Researcher: What is the target?

Modeller: A bacterial protein containing the central domain of the DNA polymerase III beta sliding clamp. The site is a partly hydrophobic helical surface and its neighboring loops.

Researcher: The target sequence is: MYEIKKAESGEKDFGKALFVCKAILADSIRPFTRVVHVEHIKSGSRLVCTDGHRLHVAEIALKIESGDYEPVVTKGSIILRGPVDGAAFPNWKRIVPQTATEKGIVSLGGSDLGKNEHTCEKMSLAFFSIMGKTGEPVNLRFLDDLPKQDLKVFVQEKRHRALLFRPAGEDEGIYAVIMPIAA

The starting minibinder, with 73 residues, is: MSKRLKVPPGNMTPEQVEKQYEEDLKLLERYLASGKITEEEFETYVVGLNLMAELAKSGKYKFDEGEDDEDEN

Predicted starting complex, target first:
Amino acid sequence: MYEIKKAESGEKDFGKALFVCKAILADSIRPFTRVVHVEHIKSGSRLVCTDGHRLHVAEIALKIESGDYEPVVTKGSIILRGPVDGAAFPNWKRIVPQTATEKGIVSLGGSDLGKNEHTCEKMSLAFFSIMGKTGEPVNLRFLDDLPKQDLKVFVQEKRHRALLFRPAGEDEGIYAVIMPIAA
Amino acid sequence: MSKRLKVPPGNMTPEQVEKQYEEDLKLLERYLASGKITEEEFETYVVGLNLMAELAKSGKYKFDEGEDDEDEN
Repeated sequence: MYEIKKAESGEKDFGKALFVCKAILADSIRPFTRVVHVEHIKSGSRLVCTDGHRLHVAEIALKIESGDYEPVVTKGSIILRGPVDGAAFPNWKRIVPQTATEKGIVSLGGSDLGKNEHTCEKMSLAFFSIMGKTGEPVNLRFLDDLPKQDLKVFVQEKRHRALLFRPAGEDEGIYAVIMPIAA
Repeated sequence: MSKRLKVPPGNMTPEQVEKQYEEDLKLLERYLASGKITEEEFETYVVGLNLMAELAKSGKYKFDEGEDDEDEN
């Protein structure tokens, strides 16, 4: 069992882990959508969640043994229970585009932007911006789960047209992959 | 009526899509005129709006998992 605390040490780990956990689909019959997949890396740990339609990845400083964990998200912490067996987490690295074309920047920033008066409208504007830049429609709920900042948008130049989102500013080891709404 | 931009649900008729498109375009024009968006943003949004309208009219646009996009207030 591991705990990622919000208040402890001013750590960025909590915000990153929270972002990753937003890709969980708790009510699915597929067990891999209910866990946080953890890979031990030299700089700490890599956290991965997917529901089969989007993939959230973050690197955190806390060292966690590789495995799949059942998360408990609270206001002040994220508890990783496990590791557990039988999640059958997919080979997620094959989903991440290795070659993708940068199409521009989408702004998901909060109230500080001043031009958008309503959260739903901000996500709709982001949808149409992405549609205009990439030609791909994206589920609004998946957009709402991305970091509230400027993000670079990349499109995989293959038949699936996966979208890759990375911070436009300083890269802190976070990114998301979203499969567009099927046509 | 619509006071804000929204993504068309996948079950709209072509007539409903056309009406929604025209309302959204007028809204974007008001945003440009009021300074809420730049000319570059406006052009990008219009391209996105056009592409989405064509996709919705084609019948190929599908909601993920059958989710309904009914407005909140």

How do they meet?

Modeller: All structures and binding effects here are computed from modelled interfaces, not measured. The binder's N-terminal loop and helix 2 cover target L125, F127 and F128, while helix 1 reaches target E121. Each trial is compared with the best design so far, the template.

Researcher: Trial 1 changes Y to H at position 45 and E to W at 67. What happens?

Modeller: The modelled interface deteriorates sharply, leaving no reliable pose. In the template, helix 2's Y45 lies against target L125, F128 and S129, and loop residue E67 forms a salt bridge with target R141. Histidine's smaller, more polar ring may cover that surface poorly, but either substitution could be responsible.

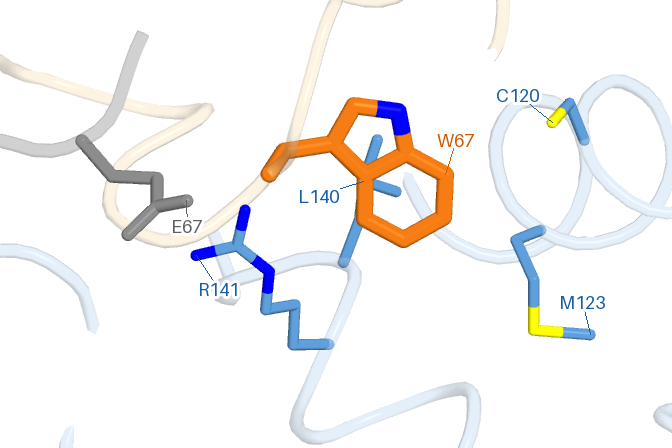
E to W at 67 on the template's pose near target L140 and R141, with old side chain gray, new orange and target blue. These views use one predicted model apiece and draw its polar contacts as dashes; the text goes by what most predictions agree on, which may be fewer bonds.

Researcher: Trial 2 has L to E at 55 and E to D at 65.

Modeller: The pair is computed to be very unfavorable, with an uncertain pose. Binder L55, in helix 2, rests on target P137, while E65 has no stable contact. A charge beside proline's nonpolar ring is the likelier problem, though it is not isolated.

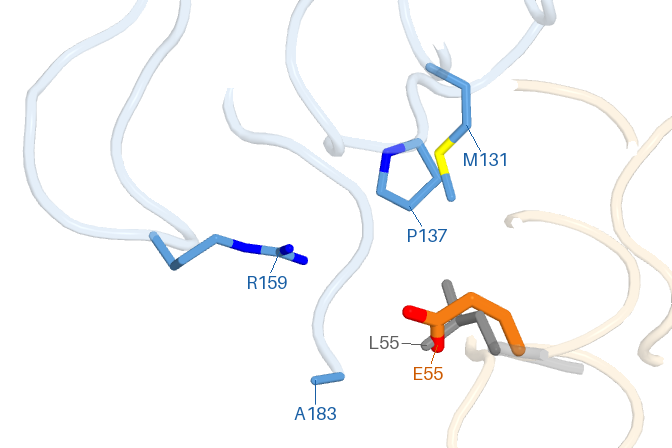
L to E at 55, near target M131 and P137.

Researcher: And trial 3, R to I at 4 with L to Y at 28?

Modeller: The modelled interface deteriorates severely and cannot be placed confidently. Binder R4 hydrogen-bonds to target H118 and lies against E121; isoleucine has no polar group to offer. In helix 1, L28 only grazes target L125, and tyrosine might crowd it.

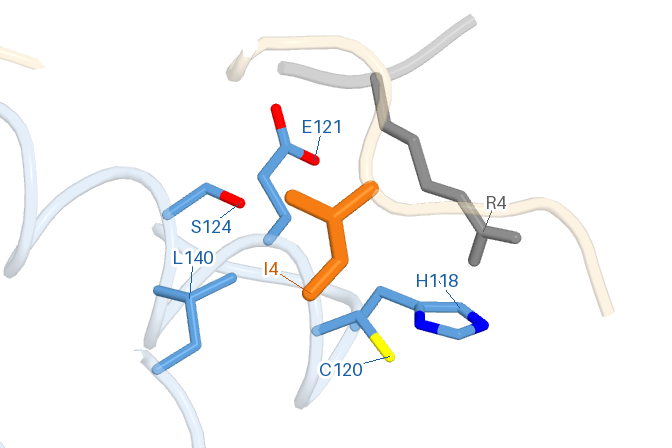
R to I at 4 on the template's pose, near target H118 and E121.

Researcher: Trial 4 changes E to Q at 67 and E to V at 72.

Modeller: The modelled interface is about unchanged. The salt bridge to target R141 disappears, so it seems dispensable, and position 72 has no steady contact before or after.

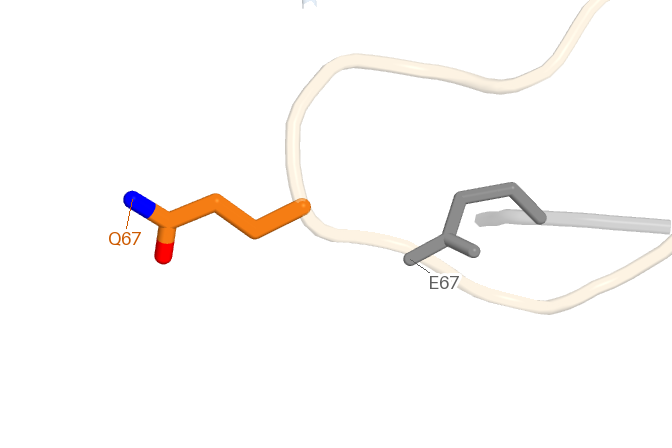
E to Q at 67, with the template overlaid on the new pose and no target residue close enough to draw.

Researcher: What about trial 5: L to Y at 5, K to Y at 6, L to A at 28 and M to V at 52?

Modeller: These are computed to be highly unfavorable, and no dependable pose emerges. The template's L5 sits on target L125 and F128, and its M52 on F127 and F128, while K6 and L28 only brush the target. Enlarging L5 and shortening M52 could both spoil the hydrophobic fit.

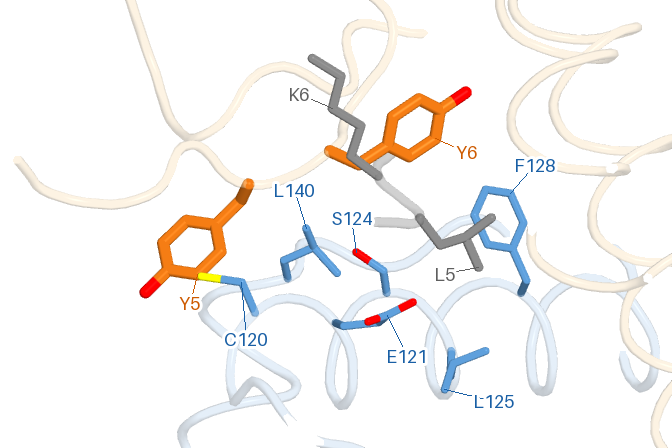
L to Y at 5 and K to Y at 6 on the template's pose, near target L125 and F128.

Researcher: Trial 6 is E to Q at 67 alone.

Modeller: The modelled interface holds level, despite losing the R141 salt bridge and binder R4's packing against target E121. The charge at 67 again appears unnecessary.

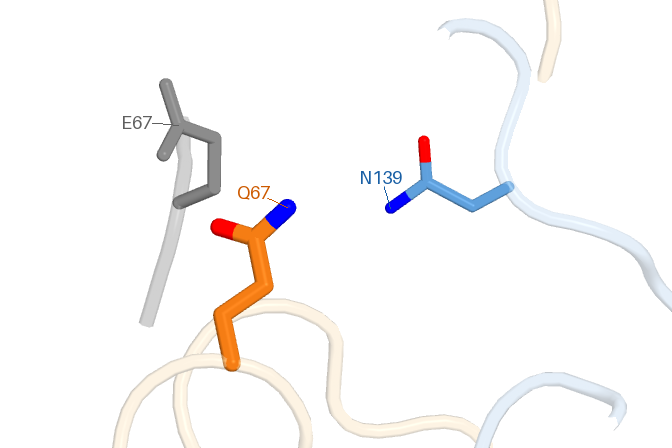
E to Q at 67 near target N139, with the template overlaid on the new pose.

Researcher: Trial 7 combines L to P at 27, Y to H at 31, K to R at 36 and L to I at 49.

Modeller: A large deterioration follows, and the modelled pose becomes unreliable. The template's Y31 hydrogen-bonds to target E121 and its L49 meets F128; L27 and K36 are marginal. Proline may disrupt helix 1 and histidine may fall short of E121, but the effects cannot be separated.

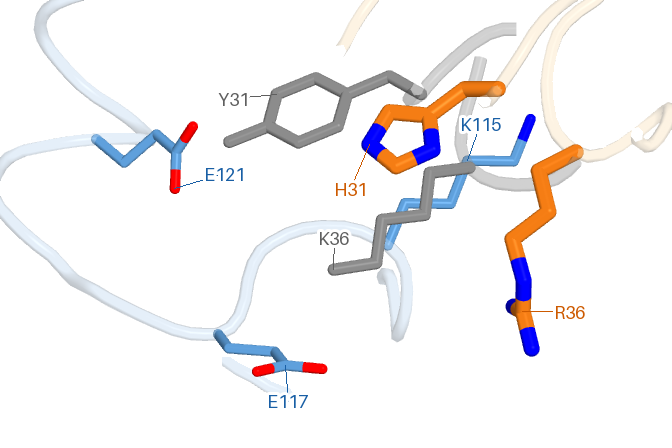
K to R at 36 and Y to H at 31 on the template's pose, near target E117 and E121.

Researcher: How does trial 8 fare, with L to M at 5 and P to E at 8?

Modeller: It is computed to be strongly unfavorable, without a trustworthy pose. Besides packing, the template's L5 makes backbone hydrogen bonds to target E121 and S124, while P8 skims F128. Replacing branched leucine and rigid proline might loosen this loop.

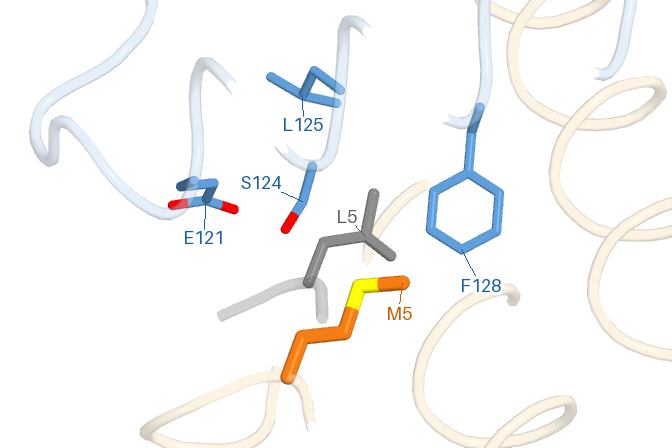
L to M at 5 on the template's pose, near target S124, L125 and F128.

Researcher: Trial 9 is L to K at 49.

Modeller: The modelled interface deteriorates. Lysine still touches target F128 from helix 2, but binder L55 loses target P137 and binder K60 loses A183. A charged tip probably suits this hydrophobic patch less well than leucine.

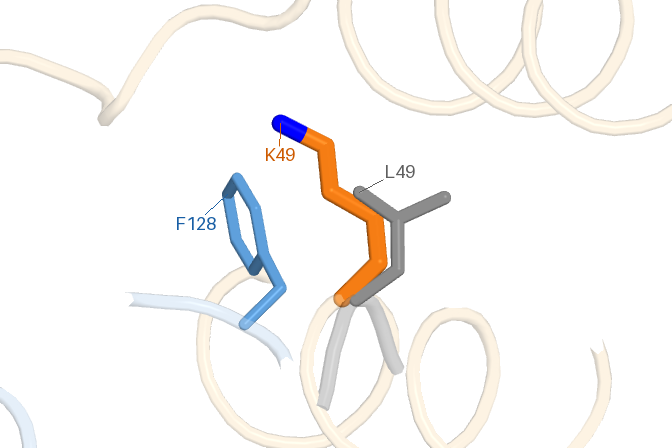
L to K at 49, beside target F128.

Researcher: Trial 10 is V to I at 7.

Modeller: The modelled interface improves, making this the new template. Isoleucine meets the same target residues from the N-terminal loop, F127, F128 and L140, and its extra carbon plausibly fills the space better. The pose shifts: binder R4 gains target C120, while Y31's packing on E121, K60's on A183 and the E67 salt bridge are lost.

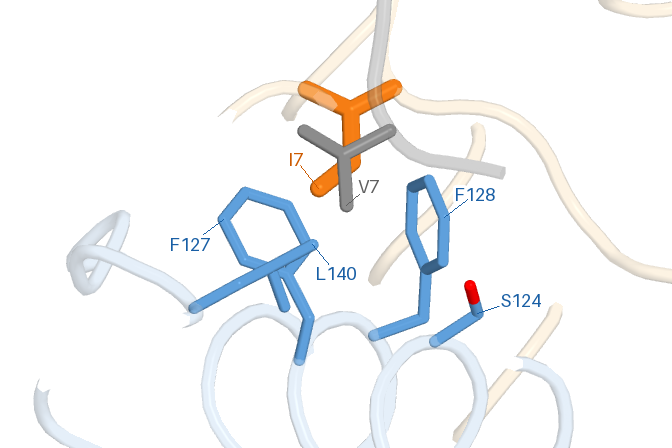
V to I at 7, among target F127, F128 and L140.

Researcher: Trial 11 makes E to Q at 67 on this template.

Modeller: There is no appreciable computed change. Neither side chain holds a steady contact, although binder F63 slips off target I181.

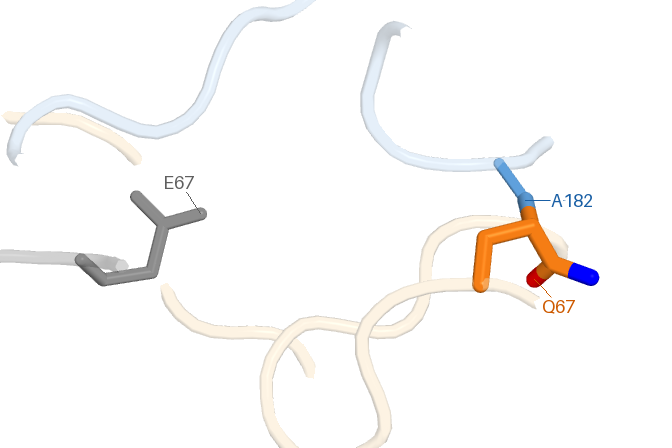
E to Q at 67 near target A182, with the template overlaid on the new pose.

Researcher: And trial 12, P to K at 9 with K to R at 26?

Modeller: The pair is computed to be favorable, and both are carried forward. Neither the loop position nor the helix 1 position steadily touches the target, before or after, so contacts do not explain the gain.

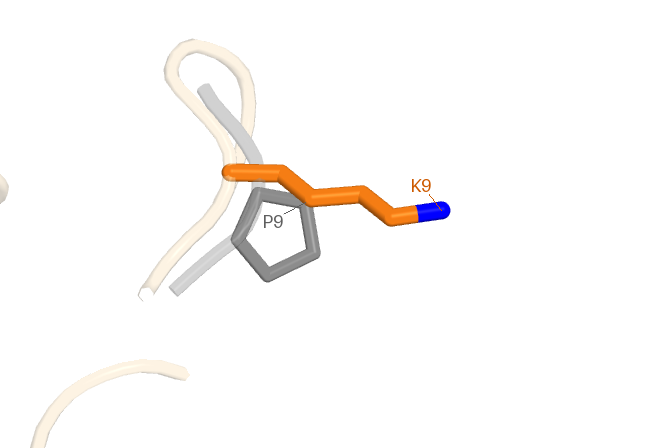
P to K at 9, with no target residue close enough to draw.

Researcher: Trial 13 changes D to N at 24, G to D at 66, E to Q at 67 and D to N at 68.

Modeller: The modelled interface improves, and all four enter the template. Previously none had a stable contact. Now Q67 lies against target N139 and L140 and hydrogen-bonds to L140's backbone, which its amide suits, while N24 grazes F128. Binder Y61 gains target P137, and T44 loses G132. Since Q67 alone made no difference earlier, the credit belongs to the set.

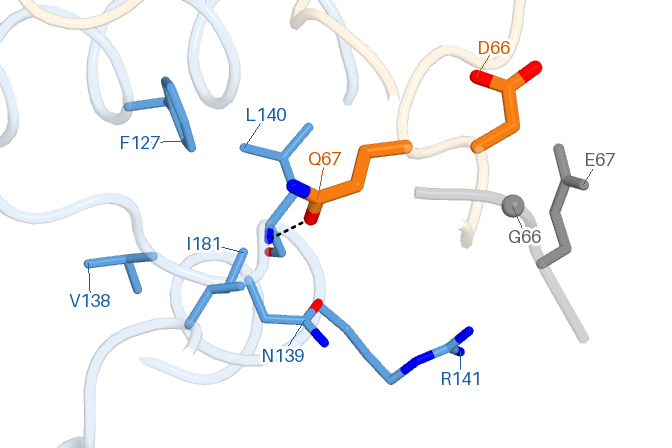
E to Q at 67 and G to D at 66 near target N139, L140 and R141, with the template overlaid on the new pose.

Researcher: Trial 14 has R to H at 4, L to A at 49, K to Q at 60 and E to Q at 65.

Modeller: The combination is computed to be unfavorable. H4 still meets target C120 and E121, and A49 still meets F128, though alanine offers less surface. Q60 barely reaches target A183, where K60 is packed again in the template, and neutral Q65 loses the salt bridge that E65 now makes with R141. Any of these could contribute.

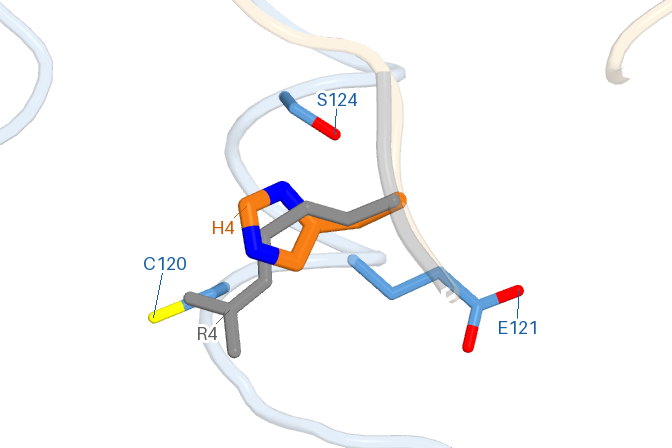
R to H at 4, near target C120 and E121.

Researcher: What of trial 15, L to A at 28 and Y to L at 61?

Modeller: The modelled interface deteriorates greatly. Binder Y61 spans target P137 and I181 from its loop, whereas leucine holds neither, suggesting that the ring's reach matters. However, position 28 also loses its faint touch on target L125, the pose moves, and Q67 stops packing on L140.

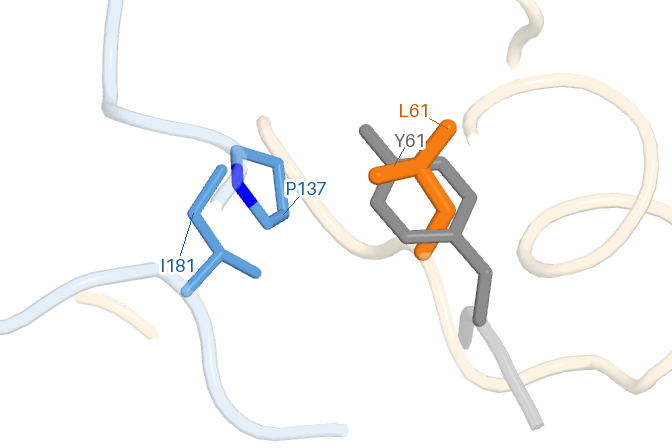
Y to L at 61, near target P137 and I181.

Researcher: Trial 16 is L to W at 5 with E to R at 65.

Modeller: These are computed to be very unfavorable. Tryptophan adds packing on target E121 and S124 to leucine's L125 and F128, but the pose shifts, and binder R4 loses C120 and E121 while M52 loses M131. Its bulk may displace its neighbors. Meanwhile, arginine at 65 removes the salt bridge and may repel target R141.

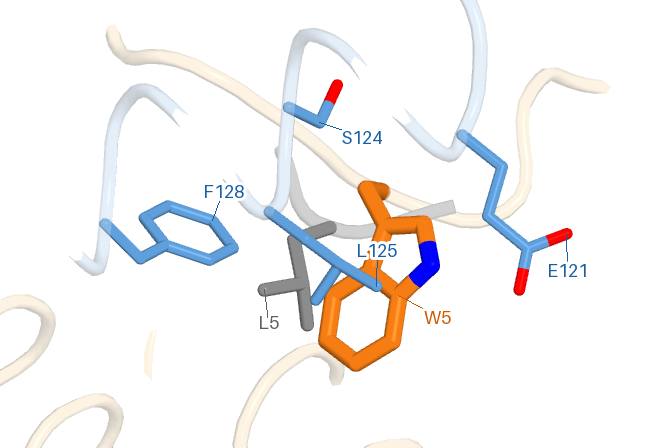
L to W at 5, among target E121, S124, L125 and F128.

Researcher: Trial 17 is K to T at 36.

Modeller: The modelled interface stays about the same, so the template stands. This loop position trades a salt bridge with target E121 for packing on L113, perhaps an even exchange.

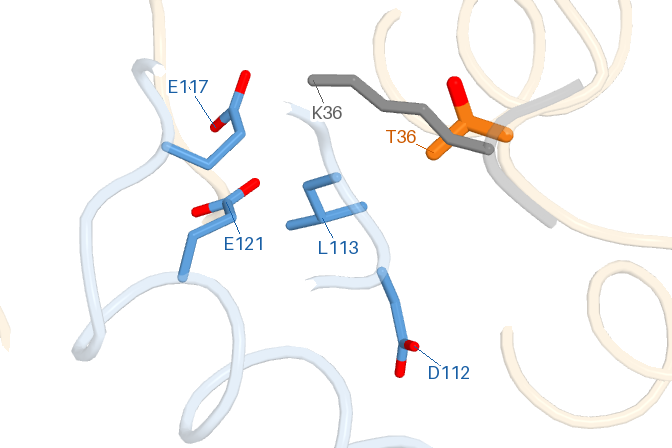
K to T at 36, near target L113 and E121.

Researcher: Which design is best overall?

Modeller: The one from trial 13, carrying I7, K9, N24, R26, D66, Q67 and N68. Its interface is confidently modelled and predicted to be far better than the start. Its sequence is: MSKRLKIPKGNMTPEQVEKQYEENLRLLERYLASGKITEEEFETYVVGLNLMAELAKSGKYKFDEDQNDEDEN

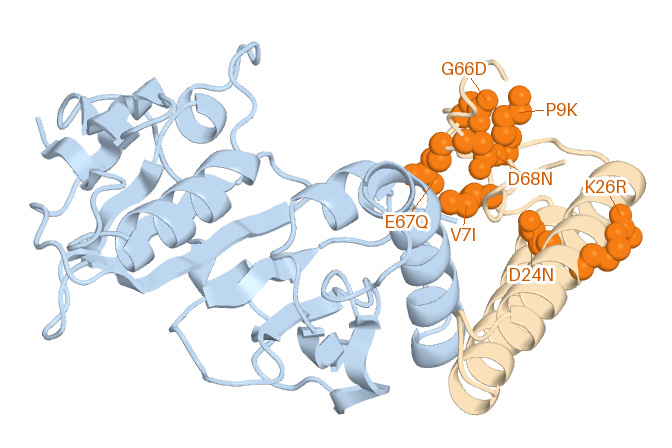
The final complex, with target pale blue, binder pale orange and side chains that differ from the start as orange spheres.

Researcher: What does this target want from a binder?

Modeller: The predictions favor snug hydrophobic cover of target L125, F127 and F128, supplied by binder L5, I7, Y45, L49 and M52, with L55 and aromatic Y61 extending it to P137 and I181. At the rim, they favor R4 and hydrogen-bonding Y31 by target E121, acidic E65 by R141, and Q67's amide by L140's backbone, given its accompanying substitutions. Position 36 tolerates threonine. They disfavor lysine at 49 and, with less certainty because those substitutions came in groups, replacing L5, shrinking the hydrophobic side chains, adding charge at 55 or putting proline in helix 1.